Student: The starting design is a 68-residue minibinder, and its target is a Fido domain-containing protein from Sulfolobaceae.

Target sequence: MENKFRLIVTSLDKSFITWLNDRVLKEEDPSLTSTVINEGNIEGAIYSAVMDFEINHNISRSLAVLIHHLVVGHPFADGNKRTATTLLITLISKLYERDVVLEENLMNSLITIIAEISNESENDIDKLQKIIEEIMKNLTVHY

Starting binder: GLDELKAQVEAVVADKGMPHAEAFGKLDKLLSELFDYVDENDLTEEEQALAVEILQMITNYDDELAKN

The predicted pose of the binder on its target:
């Protein structure tokens, strides 16, 4: 699992994350397109997640850092929170090699935590880590 | 190993006559094989770079189709 996660997170790049932003916007309105306003903040979020994993070896924490830094970094003109949510689900789906279908309460909790992300990094990252752990626990039990 | 996996991914991506549903099925299987290999082995730096390349080729195939 750790080696697979390392492969997944180190393979992320700005092209893939920008593509997700474009898809998220087009699902709302097909005339919308992705606009990158802080390109370095995409790469910065990826770097922080990789470095956190290499120090702490905790998949859920590394994902929490990635999502938190992507939202706070605000790399896109629009859809940053929706892109971060979609990215998280996509990465968990790749890690477990199956579709991730969240119960409504769990999805609403995730959306709420992401919507409330602020500059108080440690508290927000802890909340993200805990919800990510809950998501992953449900996937392990519900094989 | 990984050289064989790369060649198989290249063959699927290069086959313009293959129905996209069939290509997706083959790439999903090859992705699963890549992940199994990576979890079962300690990769050298060269093998890590090759694994990244393979994953990105599979990802780029999906990305191009979504742009339709």
């Amino acid at each position: 699992m750790e080696n697979k996660f390392r492969l997944i997170v180190t393979s992320l790049d700005k092209s893939f994350i920008t593509w997700l932003n474009d898809r998220v916007l087009k699902e709302e309105d097909p005339s919308l397109t992705s606009t990158v306003i802080n390109e370095g903040n995409i790469e910065g979020a990826i770097y922080s997640a990789v470095m956190d994993f290499e120090i702490n070896h905790n998949i859920s924490r590394s994902l929490a850092v990635l999502i938190h830094h992507l939202v706070v970094g605000h790399p896109f003109a629009d859809g940053n929170k929706r892109t971060a949510t979609t990215l998280l689900i996509t990465l968990i789906s790749k890690l477990y090699e199956r579709d991730v279908v969240l119960e409504e309460n769990l999805m609403n909790s995730l959306i709420t935590i992401i919507a409330e992300i602020s500059n108080e990094s440690e508290n927000d990252i802890d909340k993200l880590q805990k919800i990510i752990e809950e998501i992953m626990k449900n996937l392990t039990v519900h094989y | 190993g990984l050289d064989e996996l790369k060649a198989q991914v290249e063959a699927v991506v290069a086959d313009k006559g293959m129905p996209h549903a069939e290509a997706f099925g083959k790439l999903d299987k090859l992705l699963s094989e890549l992940f199994d290999y990576v979890d079962e082995n300690d990769l050298t730096e060269e093998e890590q770079a090759l694994a990244v390349e393979i994953l990105q080729m599979i990802t780029n195939y999906d990305d191009e189709l979504a742009k339709n």

How do the two fit together?

Tutor: All the structures and outcomes here are computed, and none is measured. The binder's second and third helices lie against the target's N-terminal region. Binder residues Leu34, Phe35, Val38, Ala51 and Leu55 gather around target Leu7, while binder Asp39 meets the very start of the target chain. Farther along, binder Thr59 rests on target Phe16, and binder Asp63 and Ala66 on target Trp19.

Student: Binder Gln48, in the third helix, only grazes target Leu7 and Thr10. Would leucine in place of Gln48 be a step backward?

Tutor: No, the prediction is more like standing still. Leucine settles against target Arg6 and Leu7, and binder Val52 picks up target Thr10. The extra nonpolar contact apparently adds little, so the starting design remains the current lead.

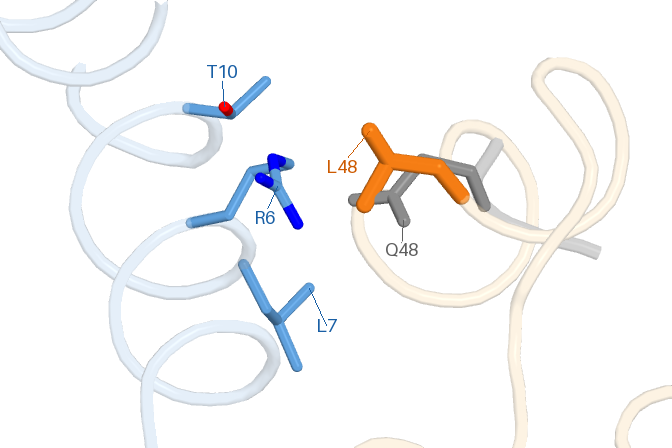
Leucine (orange) in place of binder Gln48 (gray), with target Arg6, Leu7 and Thr10 in blue. These views use one predicted model apiece and draw its polar contacts as dashes; the description keeps to bonds found in a majority of the models.

Student: Binder Asp39, in the second helix, hydrogen-bonds to the backbone of target Met1 and Lys4 and leans on Lys4. Does leucine in place of Asp39 weaken or strengthen binding?

Tutor: It weakens predicted binding sharply, and the candidate is dropped. The complex cannot be placed reliably, so its contacts are unknown. Leucine's side chain cannot form hydrogen bonds, which plausibly costs the binder an anchor.

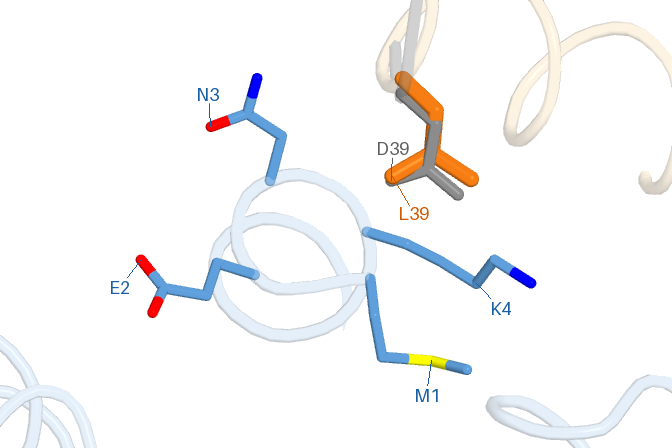
Leucine in place of Asp39, laid onto the earlier design's pose, near target Met1, Glu2, Asn3 and Lys4.

Student: Binder Ala66 touches target Trp19 from the end of the third helix. Does methionine in place of Ala66 make a better binder?

Tutor: No, it's predicted to be about the same. Methionine keeps the contact with target Trp19 and extends to Arg23, but restraining a flexible side chain may offset that gain. Alanine stays.

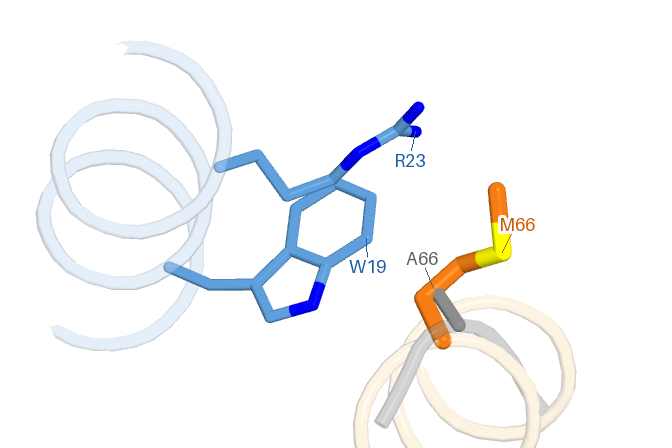
Methionine in place of Ala66, beside target Trp19 and Arg23.

Student: Back at the binder's hydrogen bonds to target Met1 and Lys4, should asparagine in place of Asp39 be avoided?

Tutor: Yes, computed binding drops, so aspartate stays. There is no trustworthy pose to inspect. Still, asparagine is similar in size and can hydrogen-bond, which suggests that the missing negative charge matters.

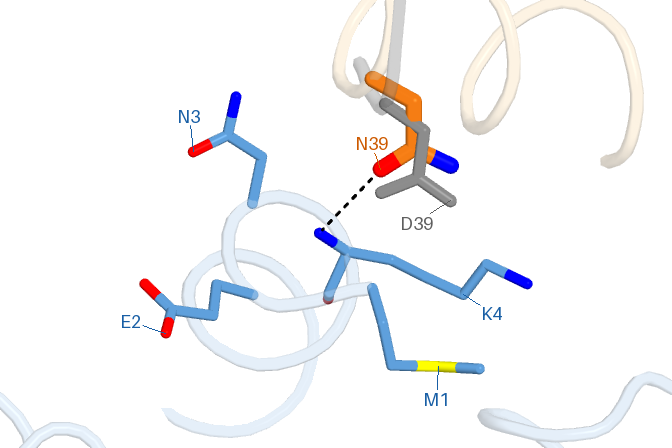
Asparagine in place of Asp39, with target Met1, Glu2, Asn3 and Lys4.

Student: Lys67, near the binder's C-terminus, just brushes target Trp19. Would arginine in place of Lys67 be a step backward?

Tutor: No, modelled binding stays about where it is. Arginine also only skims that ring. One long, positive side chain replaces another with little change at the interface, and the mutation is not kept.

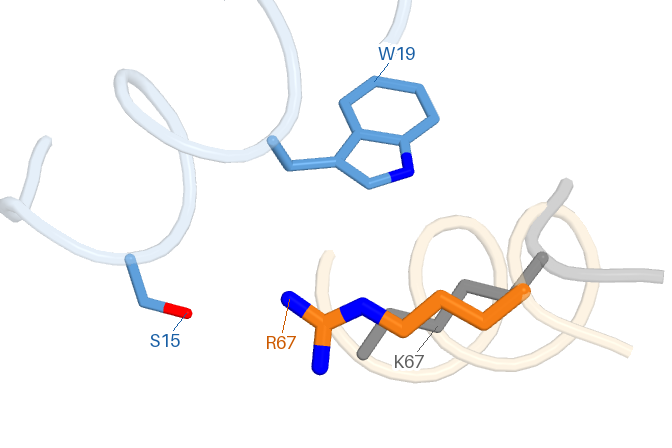
Arginine in place of Lys67, near target Ser15 and Trp19.

Student: Binder Ser32, in the second helix, hydrogen-bonds to Glu97 in a target loop. Does threonine in place of Ser32 weaken or strengthen binding?

Tutor: Neither; it's steady in the prediction. Threonine hardly reaches Glu97, while binder Leu55 gains contact with target Ile8. Either the hydrogen bond is worth little or the new packing compensates. The current lead keeps serine.

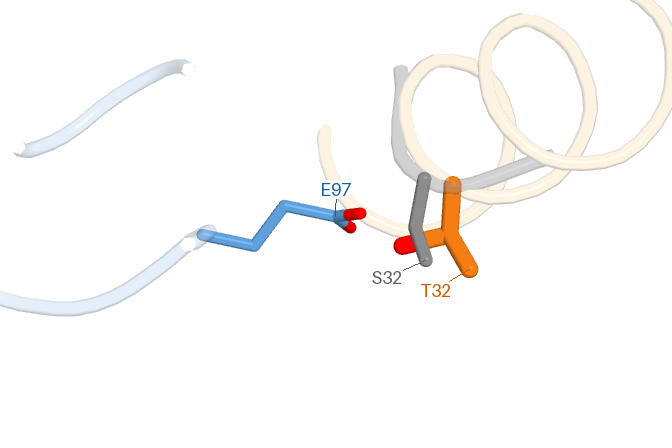
Threonine in place of Ser32, beside target Glu97.

Student: Binder Asp39 still holds the backbone of target Met1 and Lys4. Does glutamate in place of Asp39 make a better binder?

Tutor: Yes, a far better one by prediction, and this candidate becomes the current lead. Glutamate keeps those hydrogen bonds and the packing against Lys4, and also lies against Met1. The target's first helix begins here, and a helix's N-terminal end offers free backbone NH groups that suit a negative charge. The extra methylene probably lets the carboxylate reach them more comfortably.

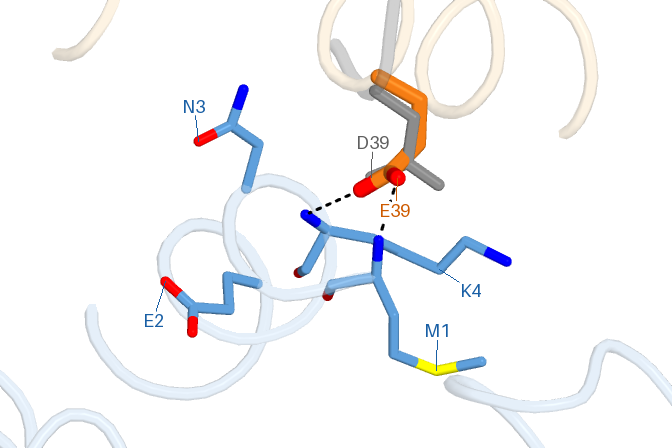
Glutamate in place of Asp39, with target Met1, Glu2, Asn3 and Lys4.

Student: In the third helix, binder Asp63 sits against target Trp19. Should methionine in place of Asp63 be avoided?

Tutor: No, it greatly boosts predicted binding, and joins Glu39 in the current lead. Methionine contacts both Phe16 and Trp19 on the target, although binder Ala66 loses touch with Trp19. A flexible, nonpolar chain likely suits these aromatic rings much better than a carboxylate, which is costly to pull out of water.

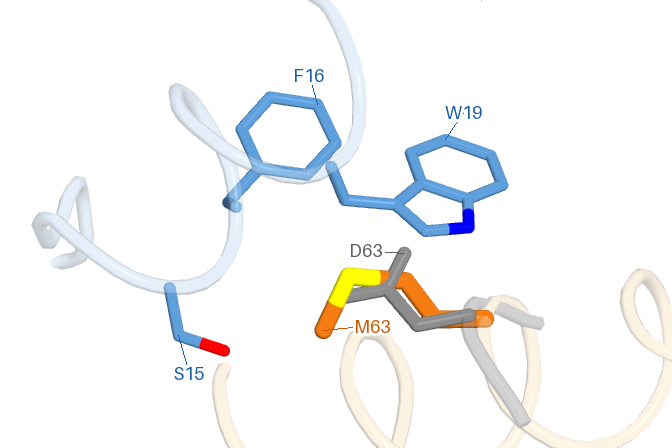
Methionine in place of Asp63, near target Ser15, Phe16 and Trp19.

Student: Binder Lys67 now has no lasting contact with the target. Would aspartate in place of Lys67 be a step backward?

Tutor: No, it's a predicted step forward, and the current lead takes it on. Aspartate forms a salt bridge with target Arg23, and both touches and hydrogen-bonds to Trp19. Binder Ala66 regains Trp19 too, and binder Val52 meets target Leu7. Reversing the charge probably helps by giving the target's arginine a partner where lysine offers only a like charge.

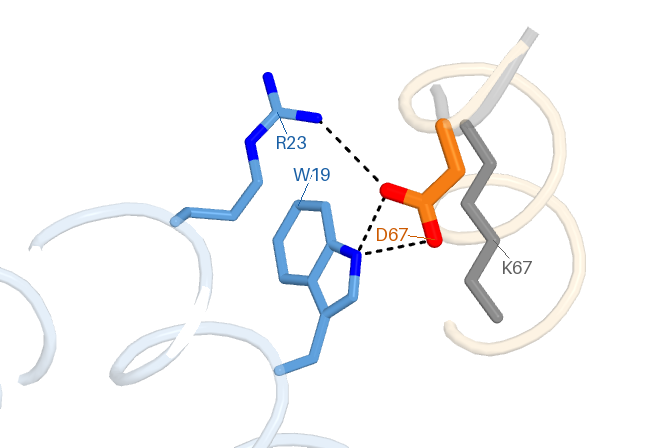
Aspartate in place of Lys67, beside target Trp19 and Arg23.

Student: In this lead, binder Glu39 hydrogen-bonds to the backbone of target Met1, Asn3 and Lys4, and nestles against Met1 and Lys4. Does tryptophan in place of Glu39 weaken or strengthen binding?

Tutor: It severely weakens modelled binding, so glutamate stays. Tryptophan finds no stable contact, and the hydrogen bonds from binder Ser32 to target Glu97 and from binder Val38 to target Asn3 disappear. A bulky, neutral ring seems unable to cap the target helix, unsettling the neighbouring interface as well.

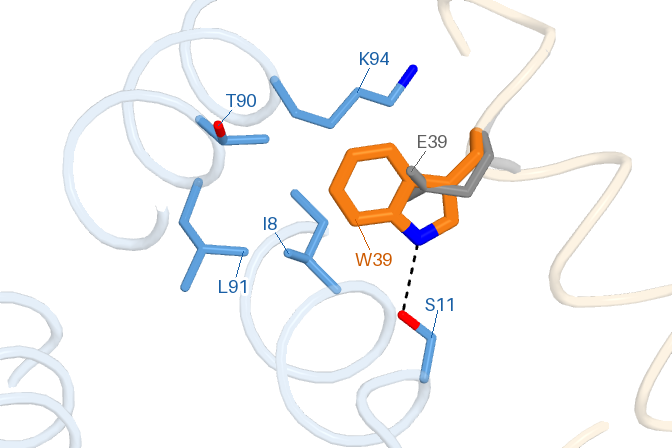
Tryptophan in place of Glu39, with the old binder laid onto the new pose and target Ile8, Ser11, Thr90, Leu91 and Lys94 drawn.

Student: Binder Met63 spans target Phe16 and Trp19. Does tyrosine in place of Met63 make a better binder?

Tutor: No, a much worse one is predicted, and the candidate is set aside. Tyrosine touches Trp19 but misses Phe16. Binder Asp67 loses its hydrogen bond to Trp19, and binder Val52 and Gln56 lose packing against target Leu7 and Ser11, respectively. The rigid ring may be unable to follow the surface as methionine does.

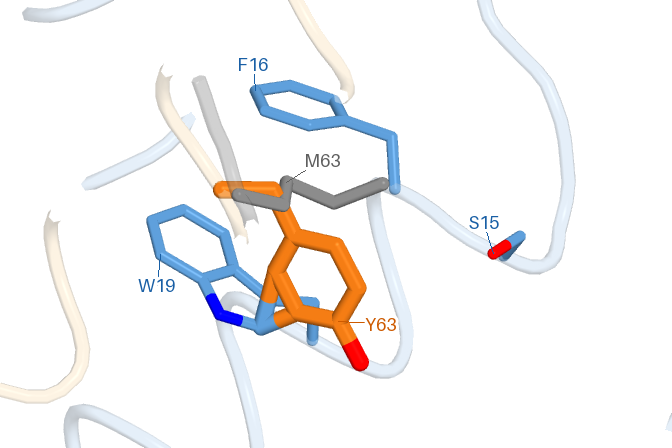
Tyrosine in place of Met63, near target Ser15, Phe16 and Trp19.

Student: Returning to the binder glutamate that holds the backbone of target Met1, Asn3 and Lys4, should tyrosine in place of Glu39 be avoided?

Tutor: Yes, expected binding drops steeply, and Glu39 remains. Tyrosine makes only glancing contact with Met1, and binder Val52 parts from target Leu7. A hydroxyl on a large ring appears to be a poor substitute for a carboxylate at this helix end.

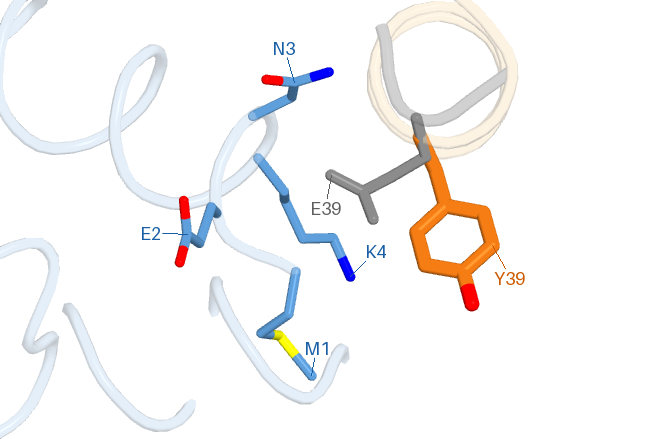
Tyrosine in place of Glu39, with target Met1, Glu2, Asn3 and Lys4.

Student: Binder Ala66 now rests on target Trp19, and its backbone hydrogen-bonds to target Arg23. Would tryptophan in place of Ala66 be a step backward?

Tutor: No, the computed result is closer to standing still. The new ring touches Trp19, but the bond to Arg23 is absent, as is binder Val52's contact with target Leu7. This position seems to tolerate bulk without profiting from it, so alanine is retained.

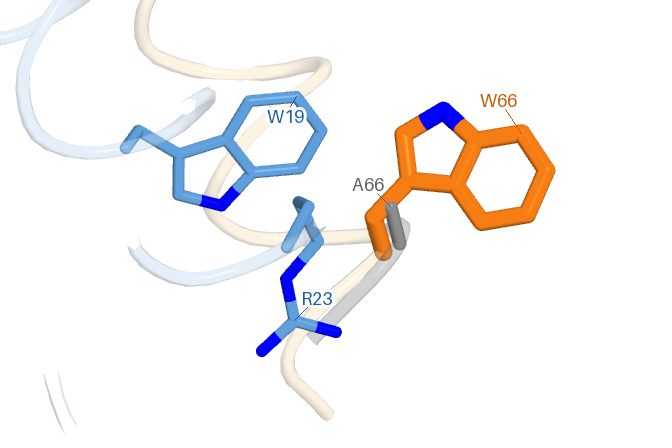
Tryptophan in place of Ala66, beside target Trp19 and Arg23.

Student: Binder Gln48 lightly brushes target Arg6, Leu7 and Thr10. Does alanine in place of Gln48 weaken or strengthen binding?

Tutor: Neither; predicted binding holds steady, and the current lead is unchanged. Alanine has no persistent target contact, and binder Val52 loses target Leu7. Since leucine is neutral here too, this side chain probably contributes little.

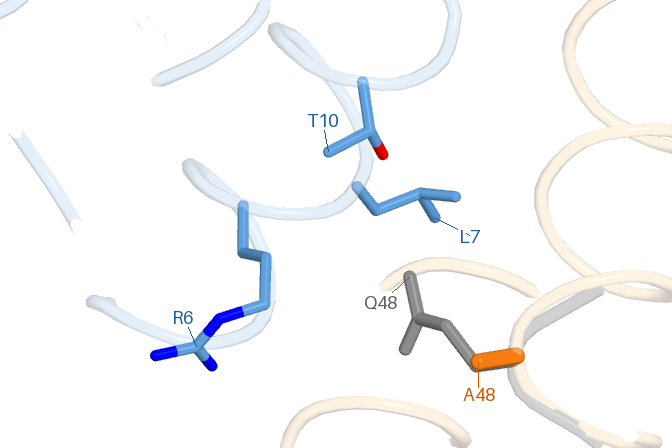
Alanine in place of Gln48, near target Arg6, Leu7 and Thr10.

Student: With binder Met63 lying across target Phe16 and Trp19, does restoring aspartate in place of Met63 make a better binder?

Tutor: No, a far worse one in the prediction, so methionine stays. Aspartate keeps only Trp19, while binder Gln56 and Asp67 lose packing against target Ser11 and Trp19, respectively. Both aspartate and tyrosine miss Phe16, which supports the idea that this position needs to cover both rings.

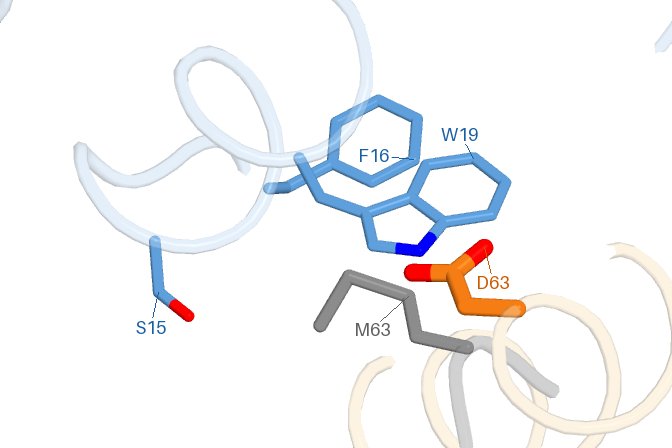
Aspartate in place of Met63, with target Ser15, Phe16 and Trp19.

Student: Binder Asp67 pairs with target Arg23, and touches and hydrogen-bonds to target Trp19. Should tryptophan in place of Asp67 be avoided?

Tutor: Yes, modelled binding drops, and the mutation is not kept. Tryptophan lies against target Trp19, Asp22 and Lys26, but gives up the salt bridge and hydrogen bond. Binder Ala51 and Val52 also lose target Leu7, and binder Ala66 loses Trp19. The broader reach apparently cannot repay those losses.

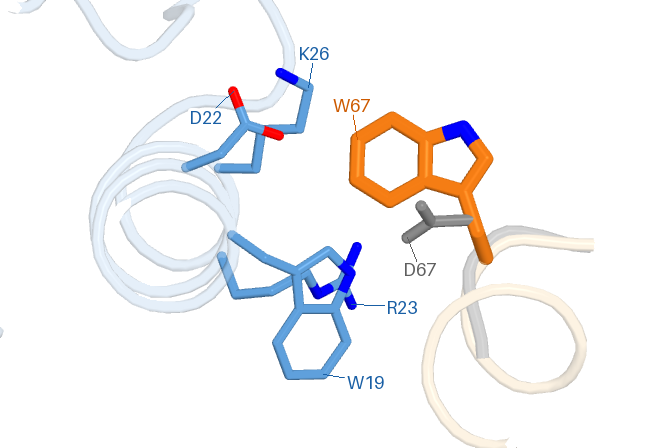
Tryptophan in place of Asp67, near target Trp19, Asp22, Arg23 and Lys26.

Student: Which candidate is best overall?

Tutor: The one with glutamate in place of Asp39, methionine in place of Asp63 and aspartate in place of Lys67. It is predicted to bind far better than the starting design, and its interface is modelled with confidence.

Its sequence is: GLDELKAQVEAVVADKGMPHAEAFGKLDKLLSELFDYVEENDLTEEEQALAVEILQMITNYDMELADN

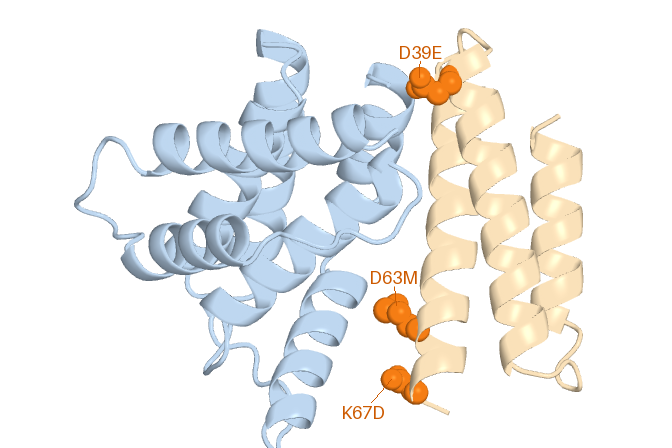
The whole final complex, with the target pale blue, the binder pale orange and the side chains that differ from the start as orange spheres.

Student: What does this target want from a binder?

Tutor: The predictions favor a nonpolar face with an acidic anchor at each end. In the best candidate, binder Leu34, Phe35, Val38, Ala51, Val52 and Leu55 surround target Leu7, though no mutation tests them individually.

At binder position 39, they favor glutamate against the start of the target's first helix. Aspartate does less well, and asparagine, leucine, tyrosine and tryptophan are best avoided. At position 63, they favor flexible, nonpolar methionine across target Phe16 and Trp19, well ahead of aspartate or tyrosine. At position 67, they favor aspartate facing target Trp19 and Arg23 over a positive side chain or tryptophan.

The mutations at binder positions 32, 48 and 66 make little predicted difference, so added bulk or contact alone is a poor guide. Charge, reach and shape at positions 39, 63 and 67 appear to matter much more.